# A nanobody against a cyanobacterial glyoxalase-like enzyme

The starting design was a 119-residue nanobody that lay across one helix of its target, a protein from Cyanophyceae annotated as a catechol 2,3-dioxygenase or other lactoylglutathione lyase family enzyme.

Target sequence: MKFGHTVIWVDDVVKTVEFYEKAFGLVRRTLLDKGQSIWAEIETGNTTLAFSSSSEAQKLFPGGFHPNDLTQPPPLIQISFITPDVGSAYMRAIGAGAKTLDAPKTQPGGQTIARVRDPNGVLVSLVSG

Starting nanobody: EVQLVESGGGLVQPGGSLRLSCAASGRTSSIPVMGWFRQAPGQEREFVALILWSEVGTDYSDSAKGRFTISRDNAKNTVYLQMNSLKPEDTGVYFCAALLRNRIDDFYWGQGTQVTVSS

Predicted complex (target, then binder):
């Protein structure tokens, strides 16, 4: 068993991918336009971060779900990116449109952590390696 | 090419105030984000504050909140850091930073200005 990828359902997959490229310097690997839905993958090293259209989620989960929405409390799932310079990464993410939760703070032991919400309200942390 | 020049550092007693300035020159039609970082000897550079250009958006480190205020004058391409209630732990070199585009290679740093807080 290997951890393959995480899928995040969003209303606008293309804008979300553009945000992750701009905010975090990531590179798209795949973008498949299926007409009424889009599948995208972002290269993150050992695993894949994927995005899919909310329209597909409605077909998969007819009993309902809590959509990703910045105006609502975040779902309690956090994605984390490791970077050697959390302060610069945080400044770039805010400049790209992320909403701040925690400005960079160095913990006892030397690790620095910052937290933001992406435009869909997803929790994202930036962590020193 | 953009150049960032900090000024306003110096020696101040605990509880004192300083105002840092950072002037951007060169090809500066607009700068989406400007900010301040600081570095004590033997320590890593740490985030202090940032400000967005065309929106009312500021953010501060926990150590800066309530004591420091970042502002900018877009007509002069200048960012300021008003530092009040200074403490010895605020001692360090303060660097201005600017992000011109949304890529790591578009990140610009000033030379730094020394702030020393001691009796």
């Amino acid at each position: 068993m290997k951890f393959g990828h995480t899928v995040i359902w969003v209303d606008d997959v293309v804008k979300t991918v553009e945000f992750y490229e701009k905010a975090f310097g990531l590179v798209r690997r795949t973008l498949l336009d299926k007409g009424q839905s889009i599948w995208a993958e972002i290269e993150t090293g050992n695993t894949t971060l994927a995005f899919s259209s909310s329209s597909e989620a409605q077909k998969l989960f007819p009993g309902g779900f809590h959509p990703n929405d910045l105006t609502q409390p975040p779902p309690l799932i956090q994605i984390s990116f490791i970077t050697p310079d959390v302060g610069s990464a945080y400044m770039r993410a805010i400049g790209a449109g992320a909403k701040t939760l925690d400005a960079p703070k160095t913990q006892p032991g030397g690790q620095t952590i910052a937290r933001v919400r992406d435009p869909n309200g997803v929790l994202v942390s930036l962590v020193s390696g | 090419e953009v150049q960032l020049v900090e000024s306003g550092g110096g020696l101040v007693q605990p509880g004192g105030s300083l105002r840092l300035s950072c002037a951007a020159s060169g090809r500066t039609s607009s700068i989406p984000v400007m900010g301040w970082f600081r570095q004590a000897p033997g320590q890593e550079r740490e985030f202090v504050a940032l400000i967005l250009w065309s929106e009312v958006g500021t953010d501060y480190s926990d150590s800066a909140k309530g004591r420091f205020t970042i502002s900018r004058d877009n007509a002069k391409n200048t960012v300021y850091l008003q530092m009040n209630s200074l403490k010895p732990e605020d001692t360090g070199v303060y660097f201005c930073a600017a992000l011109l585009r949304n890529r790591i290679d578009d990140f610009y740093w000033g030379q730094g200005t020394q702030v020393t807080v001691s009796s």

Every structure and effect described here came from computational prediction, not measurement. Numbering runs sequentially along each chain and follows no antibody scheme.

On that helix, the target's Met91 was surrounded by the binder's Val33, Phe37, Ala97 and Phe107, with Phe37 also reaching target Gly87 and Phe107 reaching Ser88. Binder Leu50 lay against target Tyr90 and Ile94, and binder Leu99 against Arg92. The framework's Phe47 covered target Tyr90 and the loop residues Ala103 and Pro104. Binder Asp59 hydrogen-bonded to target Tyr90 and Thr100, and binder Asp62 formed a salt bridge with target Lys105.

Each mutant carried one or more swaps in the binder and was compared with the baseline, the best design up to that point.

## The CDRs along the target helix

Binding with p.Pro32Gln, in CDR1, was predicted to hold about level. The proline had made no steady contact, whereas the glutamine lay against target Gly95 and hydrogen-bonded to its backbone. Meanwhile binder Phe47 lost touch with target Ala103. A hydrogen bond at the rim may be worth little when water can supply the same thing, and the swap was not kept.

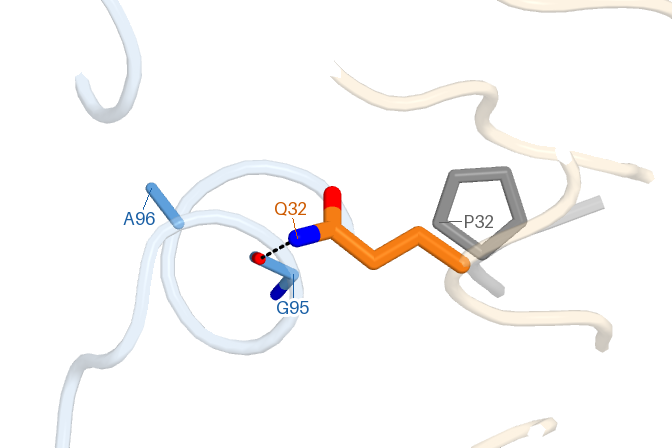
The p.Pro32Gln swap beside target Gly95 and Ala96, with the old side chain gray, the new one orange and target residues blue. In every panel, a dashed line is a polar contact in that particular model; some don't hold up in repeat predictions, and the text doesn't count them.

For p.Phe107Glu, in CDR3, predicted binding was sharply down. The phenylalanine had rested on target Ser88 and Met91, and without it the complex had no reliable pose. Presumably a carboxylate was a poor substitute for a nonpolar ring beside the methionine.

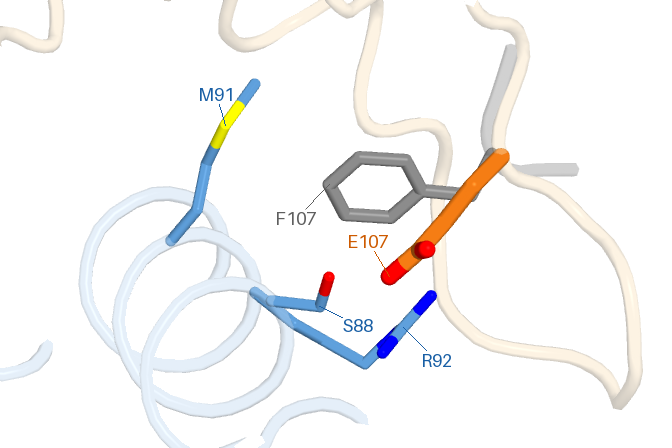
The p.Phe107Glu mutant laid onto the earlier pose, with target Ser88, Met91 and Arg92.

Introduced together, p.Val33Thr, p.Leu50Phe and p.Asn102Gly were a large setback for predicted binding. Binder Val33 had touched target Met91 and Leu50 had covered Tyr90 and Ile94, while Asn102 only grazed target Lys22. No trustworthy arrangement emerged. Added polarity at 33, extra bulk at 50 or a looser CDR3 could each have been responsible.

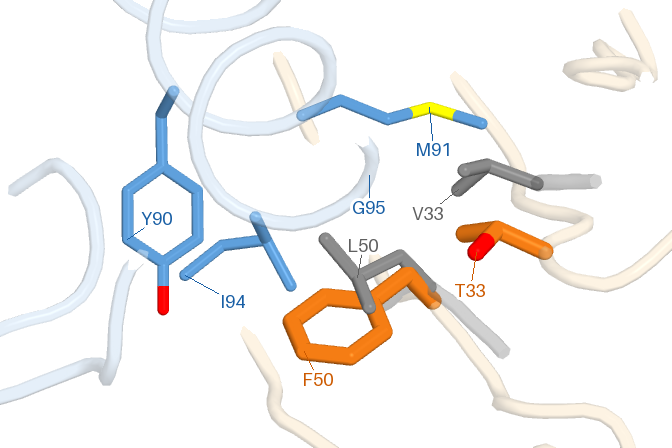
The p.Leu50Phe and p.Val33Thr swaps near target Tyr90, Met91, Ile94 and Gly95.

When the binder took on p.Asn102Trp, its modelled engagement was roughly preserved. Where the asparagine had hardly reached target Lys22, the tryptophan spread over Lys22, Gly95 and Ala96, and its backbone hydrogen-bonded to Arg92. Across the interface, binder Asp59 lost its hydrogen bond to target Thr100. The extra contact brought no clear gain, so the starting design remained the baseline.

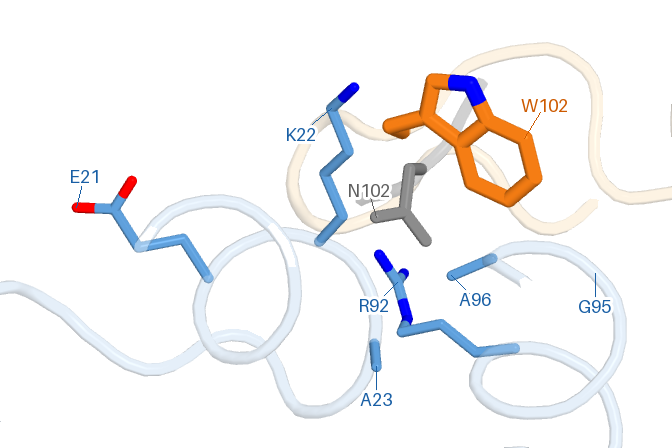
The p.Asn102Trp swap with target Lys22, Arg92, Gly95 and Ala96.

## CDR2 and CDR3 on either side of target Met91

The mutant combining p.Asp59Ile, p.Leu99Gln and p.Phe107Tyr was predicted to be a much weaker binder. It removed the carboxylate that bonded to target Tyr90 and Thr100, and it put polar groups into the side chains that had covered Arg92, Ser88 and Met91. With three contacts altered and no dependable pose, I could not assign the loss to any one swap.

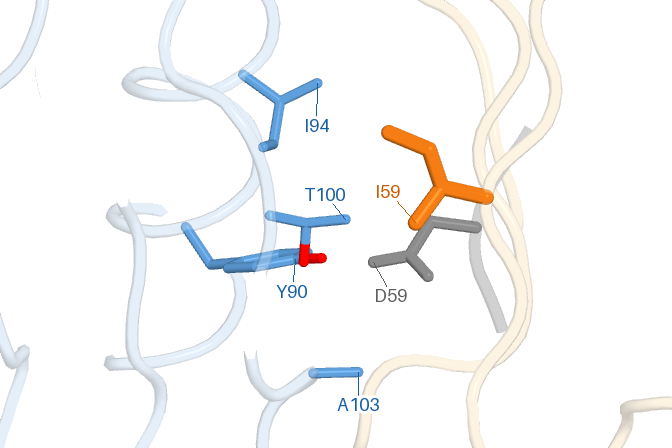
The p.Asp59Ile swap with target Tyr90, Ile94, Thr100 and Ala103.

The p.Leu50Thr mutant underperformed the baseline in predicted binding. Leucine had spanned target Tyr90 and Ile94, and the threonine version could not be placed with confidence. Being shorter and partly polar, threonine probably covered this hydrophobic pair less well.

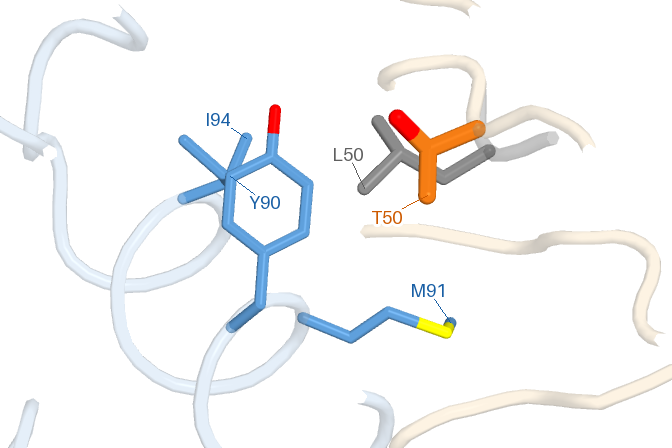
The p.Leu50Thr swap facing target Tyr90, Met91 and Ile94.

Binding with p.Leu52Asn, p.Arg103Tyr and p.Phe107Tyr was computed to worsen greatly. Binder Leu52 had only brushed target Ile94, and binder Arg103 had no steady partner, leaving Phe107 as the one substantial contact changed. That made the tyrosine at 107 a suspect, but the pose was uncertain and the other swaps could have disturbed their loops.

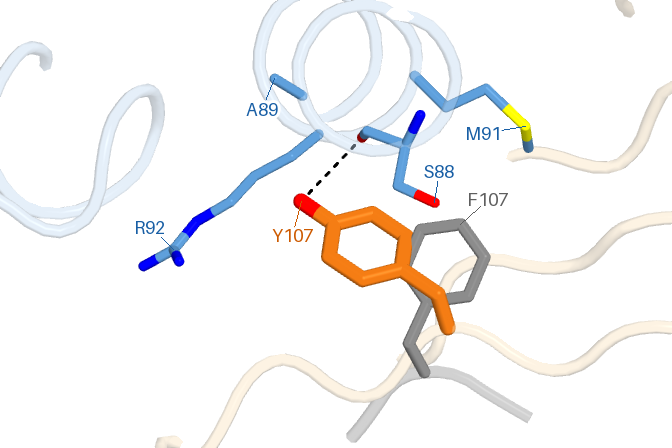
The p.Phe107Tyr swap beside target Ser88, Ala89, Met91 and Arg92.

For p.Ile104Leu, in CDR3, predicted binding was up. The isoleucine had barely reached target Arg92, whereas the leucine settled against Lys22 and Ala96, and binder Val33 picked up target Gly95. Moving the branch one carbon outward apparently let a side chain of the same size fit the nonpolar surface at the end of the helix. This mutant became the baseline.

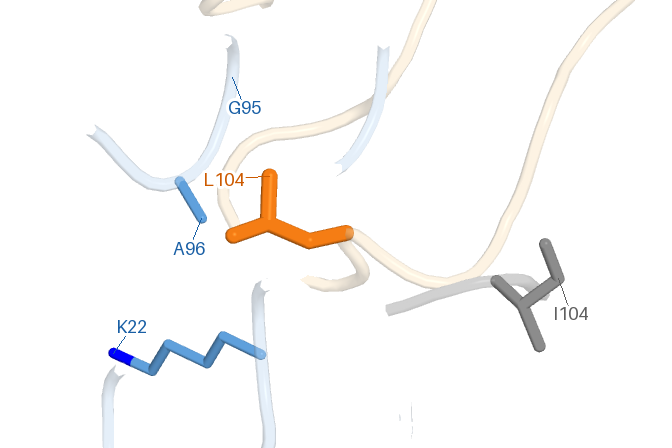
The p.Ile104Leu swap with target Lys22, Gly95 and Ala96, the old binder laid onto the new pose.

## Around target Tyr90 and Arg92

Added to that baseline, p.Leu50Gly, p.Asp59Glu and p.Phe107Asn were a severe setback for modelled binding. Binder Leu50 had by then been touching target Met91 as well as Tyr90 and Ile94, Asp59 had bonded to Tyr90, and Phe107 had covered Ser88 and Met91. No credible pose remained. Stripping hydrophobic cover from two sides of the methionine seemed a likely cause, though the swaps were not separated.

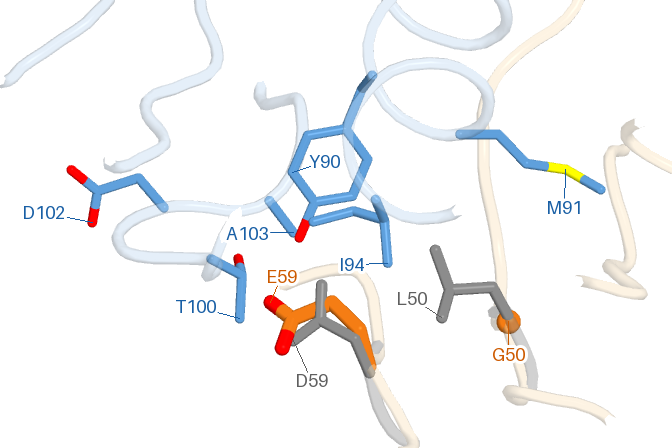
The p.Asp59Glu and p.Leu50Gly swaps laid onto the earlier pose, near target Tyr90, Met91, Ile94 and Thr100.

With p.Asp59Gly, p.Asp105Arg and p.Phe107Trp, engagement was expected to be badly impaired. Glycine removed the binder side chain that met target Tyr90 and Thr100. Arginine put a positive charge where binder Asp105 had skimmed target Arg92, and tryptophan enlarged the ring on Met91. Lost contact, repulsion and crowding were all plausible, and there was no firm pose to distinguish them.

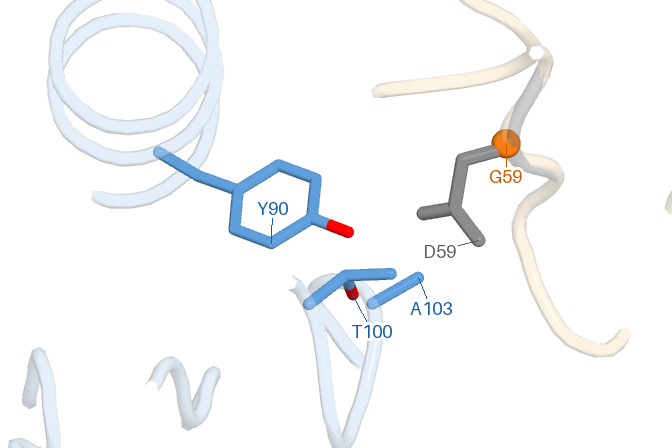
The p.Asp59Gly swap laid onto the earlier pose, with target Tyr90, Thr100 and Ala103.

The mutant carrying p.Pro32Lys, p.Asp59Val and p.Asp105Glu was predicted to be a stronger binder. Where proline had barely met target Gly95, lysine lay against it and hydrogen-bonded to its backbone. Val59 traded the aspartate's hydrogen bond to target Tyr90 and its contact with Thr100 for nonpolar packing on the tyrosine. Binder Glu105 hydrogen-bonded through its own backbone to target Arg92. Elsewhere, binder Val33 let go of target Gly95, and binder Leu104 of Lys22.

No single swap could be credited, but the carboxylate at 59 was evidently dispensable in this setting. All three were carried into the new baseline.

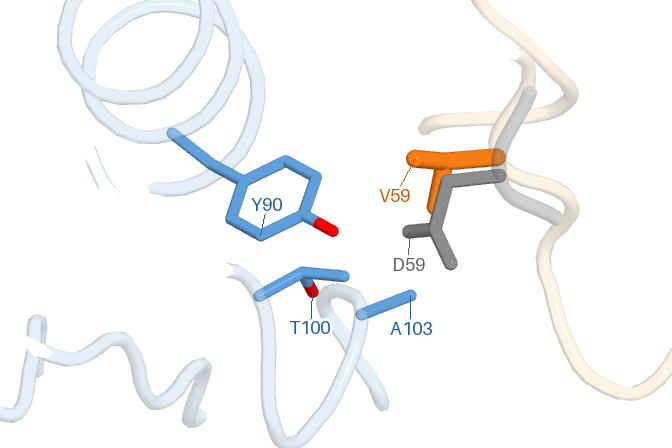
The p.Asp59Val swap with target Tyr90, Thr100 and Ala103.

## Target Met91 and the surrounding loops

On its own, p.Phe107Tyr fell far short of the baseline in predicted binding. The phenylalanine had touched target Ser88, Met91 and Arg92. Tyrosine kept Ser88 and Arg92 and added a hydrogen bond to the Ser88 backbone, but it lost Met91. Binder Val59 also gained target Thr100. I inferred that accommodating the hydroxyl drew the ring off the methionine, at a cost the new contacts could not repay.

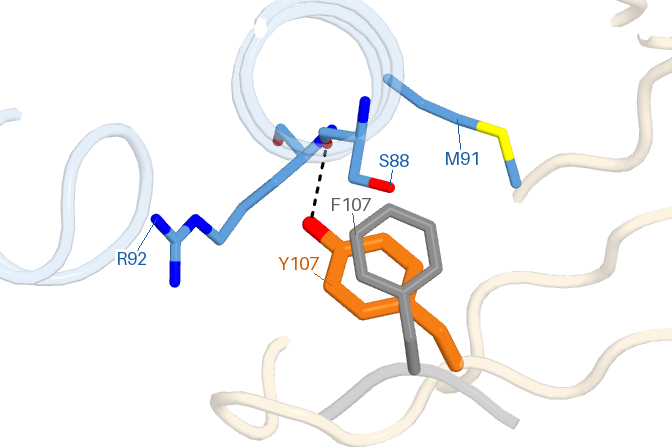
The p.Phe107Tyr swap with target Ser88, Met91 and Arg92.

Binding with p.Met34Val, in CDR1, was predicted to improve greatly. Both the old and new residues only grazed target Met91, so direct contact did not explain it. Binder Leu104 now lay against target Gly95 and Ala96, while Lys32 lost its hydrogen bond to Gly95. This position usually points into the nanobody's core, and valine may have changed how the neighbouring loops were supported. The mutant took over as the baseline.

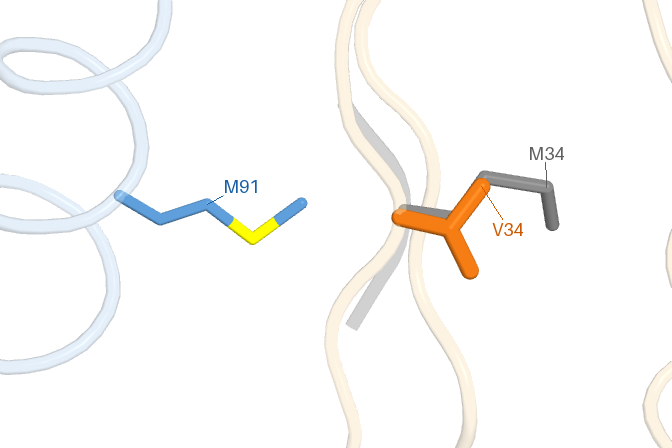
The p.Met34Val swap near target Met91.

For p.Leu99Arg, in CDR3, computed binding was steeply down. The leucine had packed against target Met91 and Arg92, and the mutant found no convincing pose. Arginine would bring a long, charged side chain into a hydrophobic contact, next to another positive charge, which probably accounted for the loss.

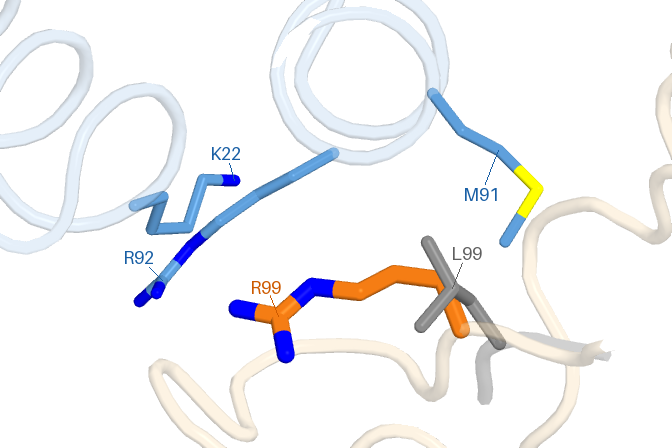
The p.Leu99Arg swap with target Lys22, Met91 and Arg92.

Introduced into CDR1, p.Ile31Leu was an essentially neutral change for predicted binding. Neither side chain made steady contact with the target, so a conservative exchange had little to act on. The baseline kept its isoleucine.

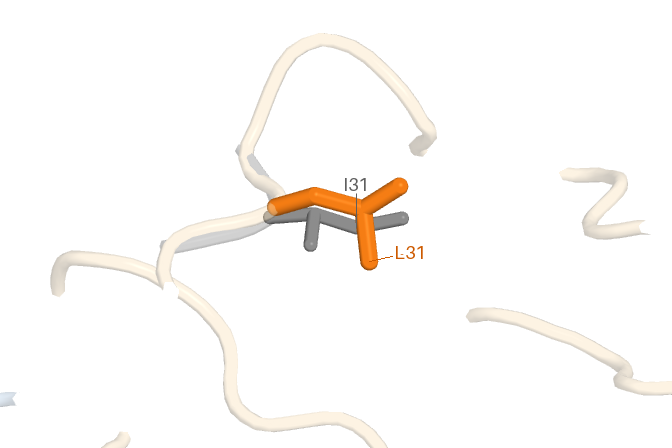
The p.Ile31Leu swap, with no target residue close enough to be drawn.

When this baseline took on p.Phe107Glu, its engagement was predicted to be impaired, though less severely than with the same swap in the starting design. This time there was a pose to inspect. The glutamate hydrogen-bonded to target Ser88 and formed a salt bridge with Arg92, and binder Lys32 regained its bond to the Gly95 backbone. However, the ring's contact with Met91 was gone, binder Leu50 also left Met91, and Leu104 came away from target Gly95 and Ala96. As with tyrosine, polar bonds did not appear to make up for lost packing.

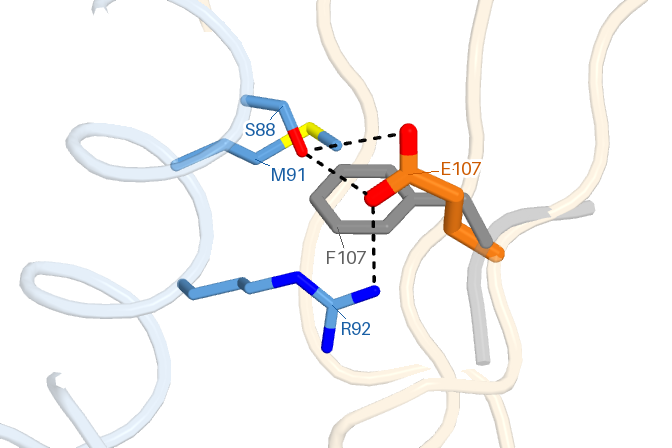
The p.Phe107Glu swap with target Ser88, Met91 and Arg92.

## The interface as a whole

The best design carried p.Pro32Lys, p.Met34Val, p.Asp59Val, p.Ile104Leu and p.Asp105Glu. It was predicted to bind far better than the start, with a confidently modelled interface.

Final nanobody: EVQLVESGGGLVQPGGSLRLSCAASGRTSSIKVVGWFRQAPGQEREFVALILWSEVGTVYSDSAKGRFTISRDNAKNTVYLQMNSLKPEDTGVYFCAALLRNRLEDFYWGQGTQVTVSS

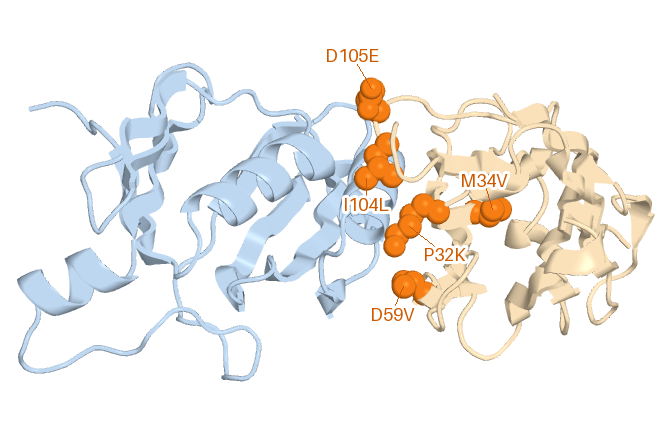
The whole final complex, with the target pale blue, the binder pale orange and the side chains that differ from the start as orange spheres.

The predictions favored nonpolar cover around target Met91, supplied by binder Val33, Phe37, Leu50, Ala97, Leu99 and Phe107. They favored phenylalanine at 107 and leucine at 50 and 99, since every mutant that replaced one of these fared worse. Binder Phe47 and Val59 covered target Tyr90, and binder Asp62 kept its salt bridge to target Lys105. Phe37, Phe47, Asp62 and Ala97 were never varied, so their importance rested on contacts alone.

The predicted gains came from around that core: leucine at binder position 104 against the end of the helix, valine at 34 acting probably indirectly, and Lys32, Val59 and Glu105 as a group. What the predictions disfavored was a shorter, polar side chain at 50, a positive charge at 99, and any trade of the packing on target Met91 for a hydrogen bond or salt bridge at 107.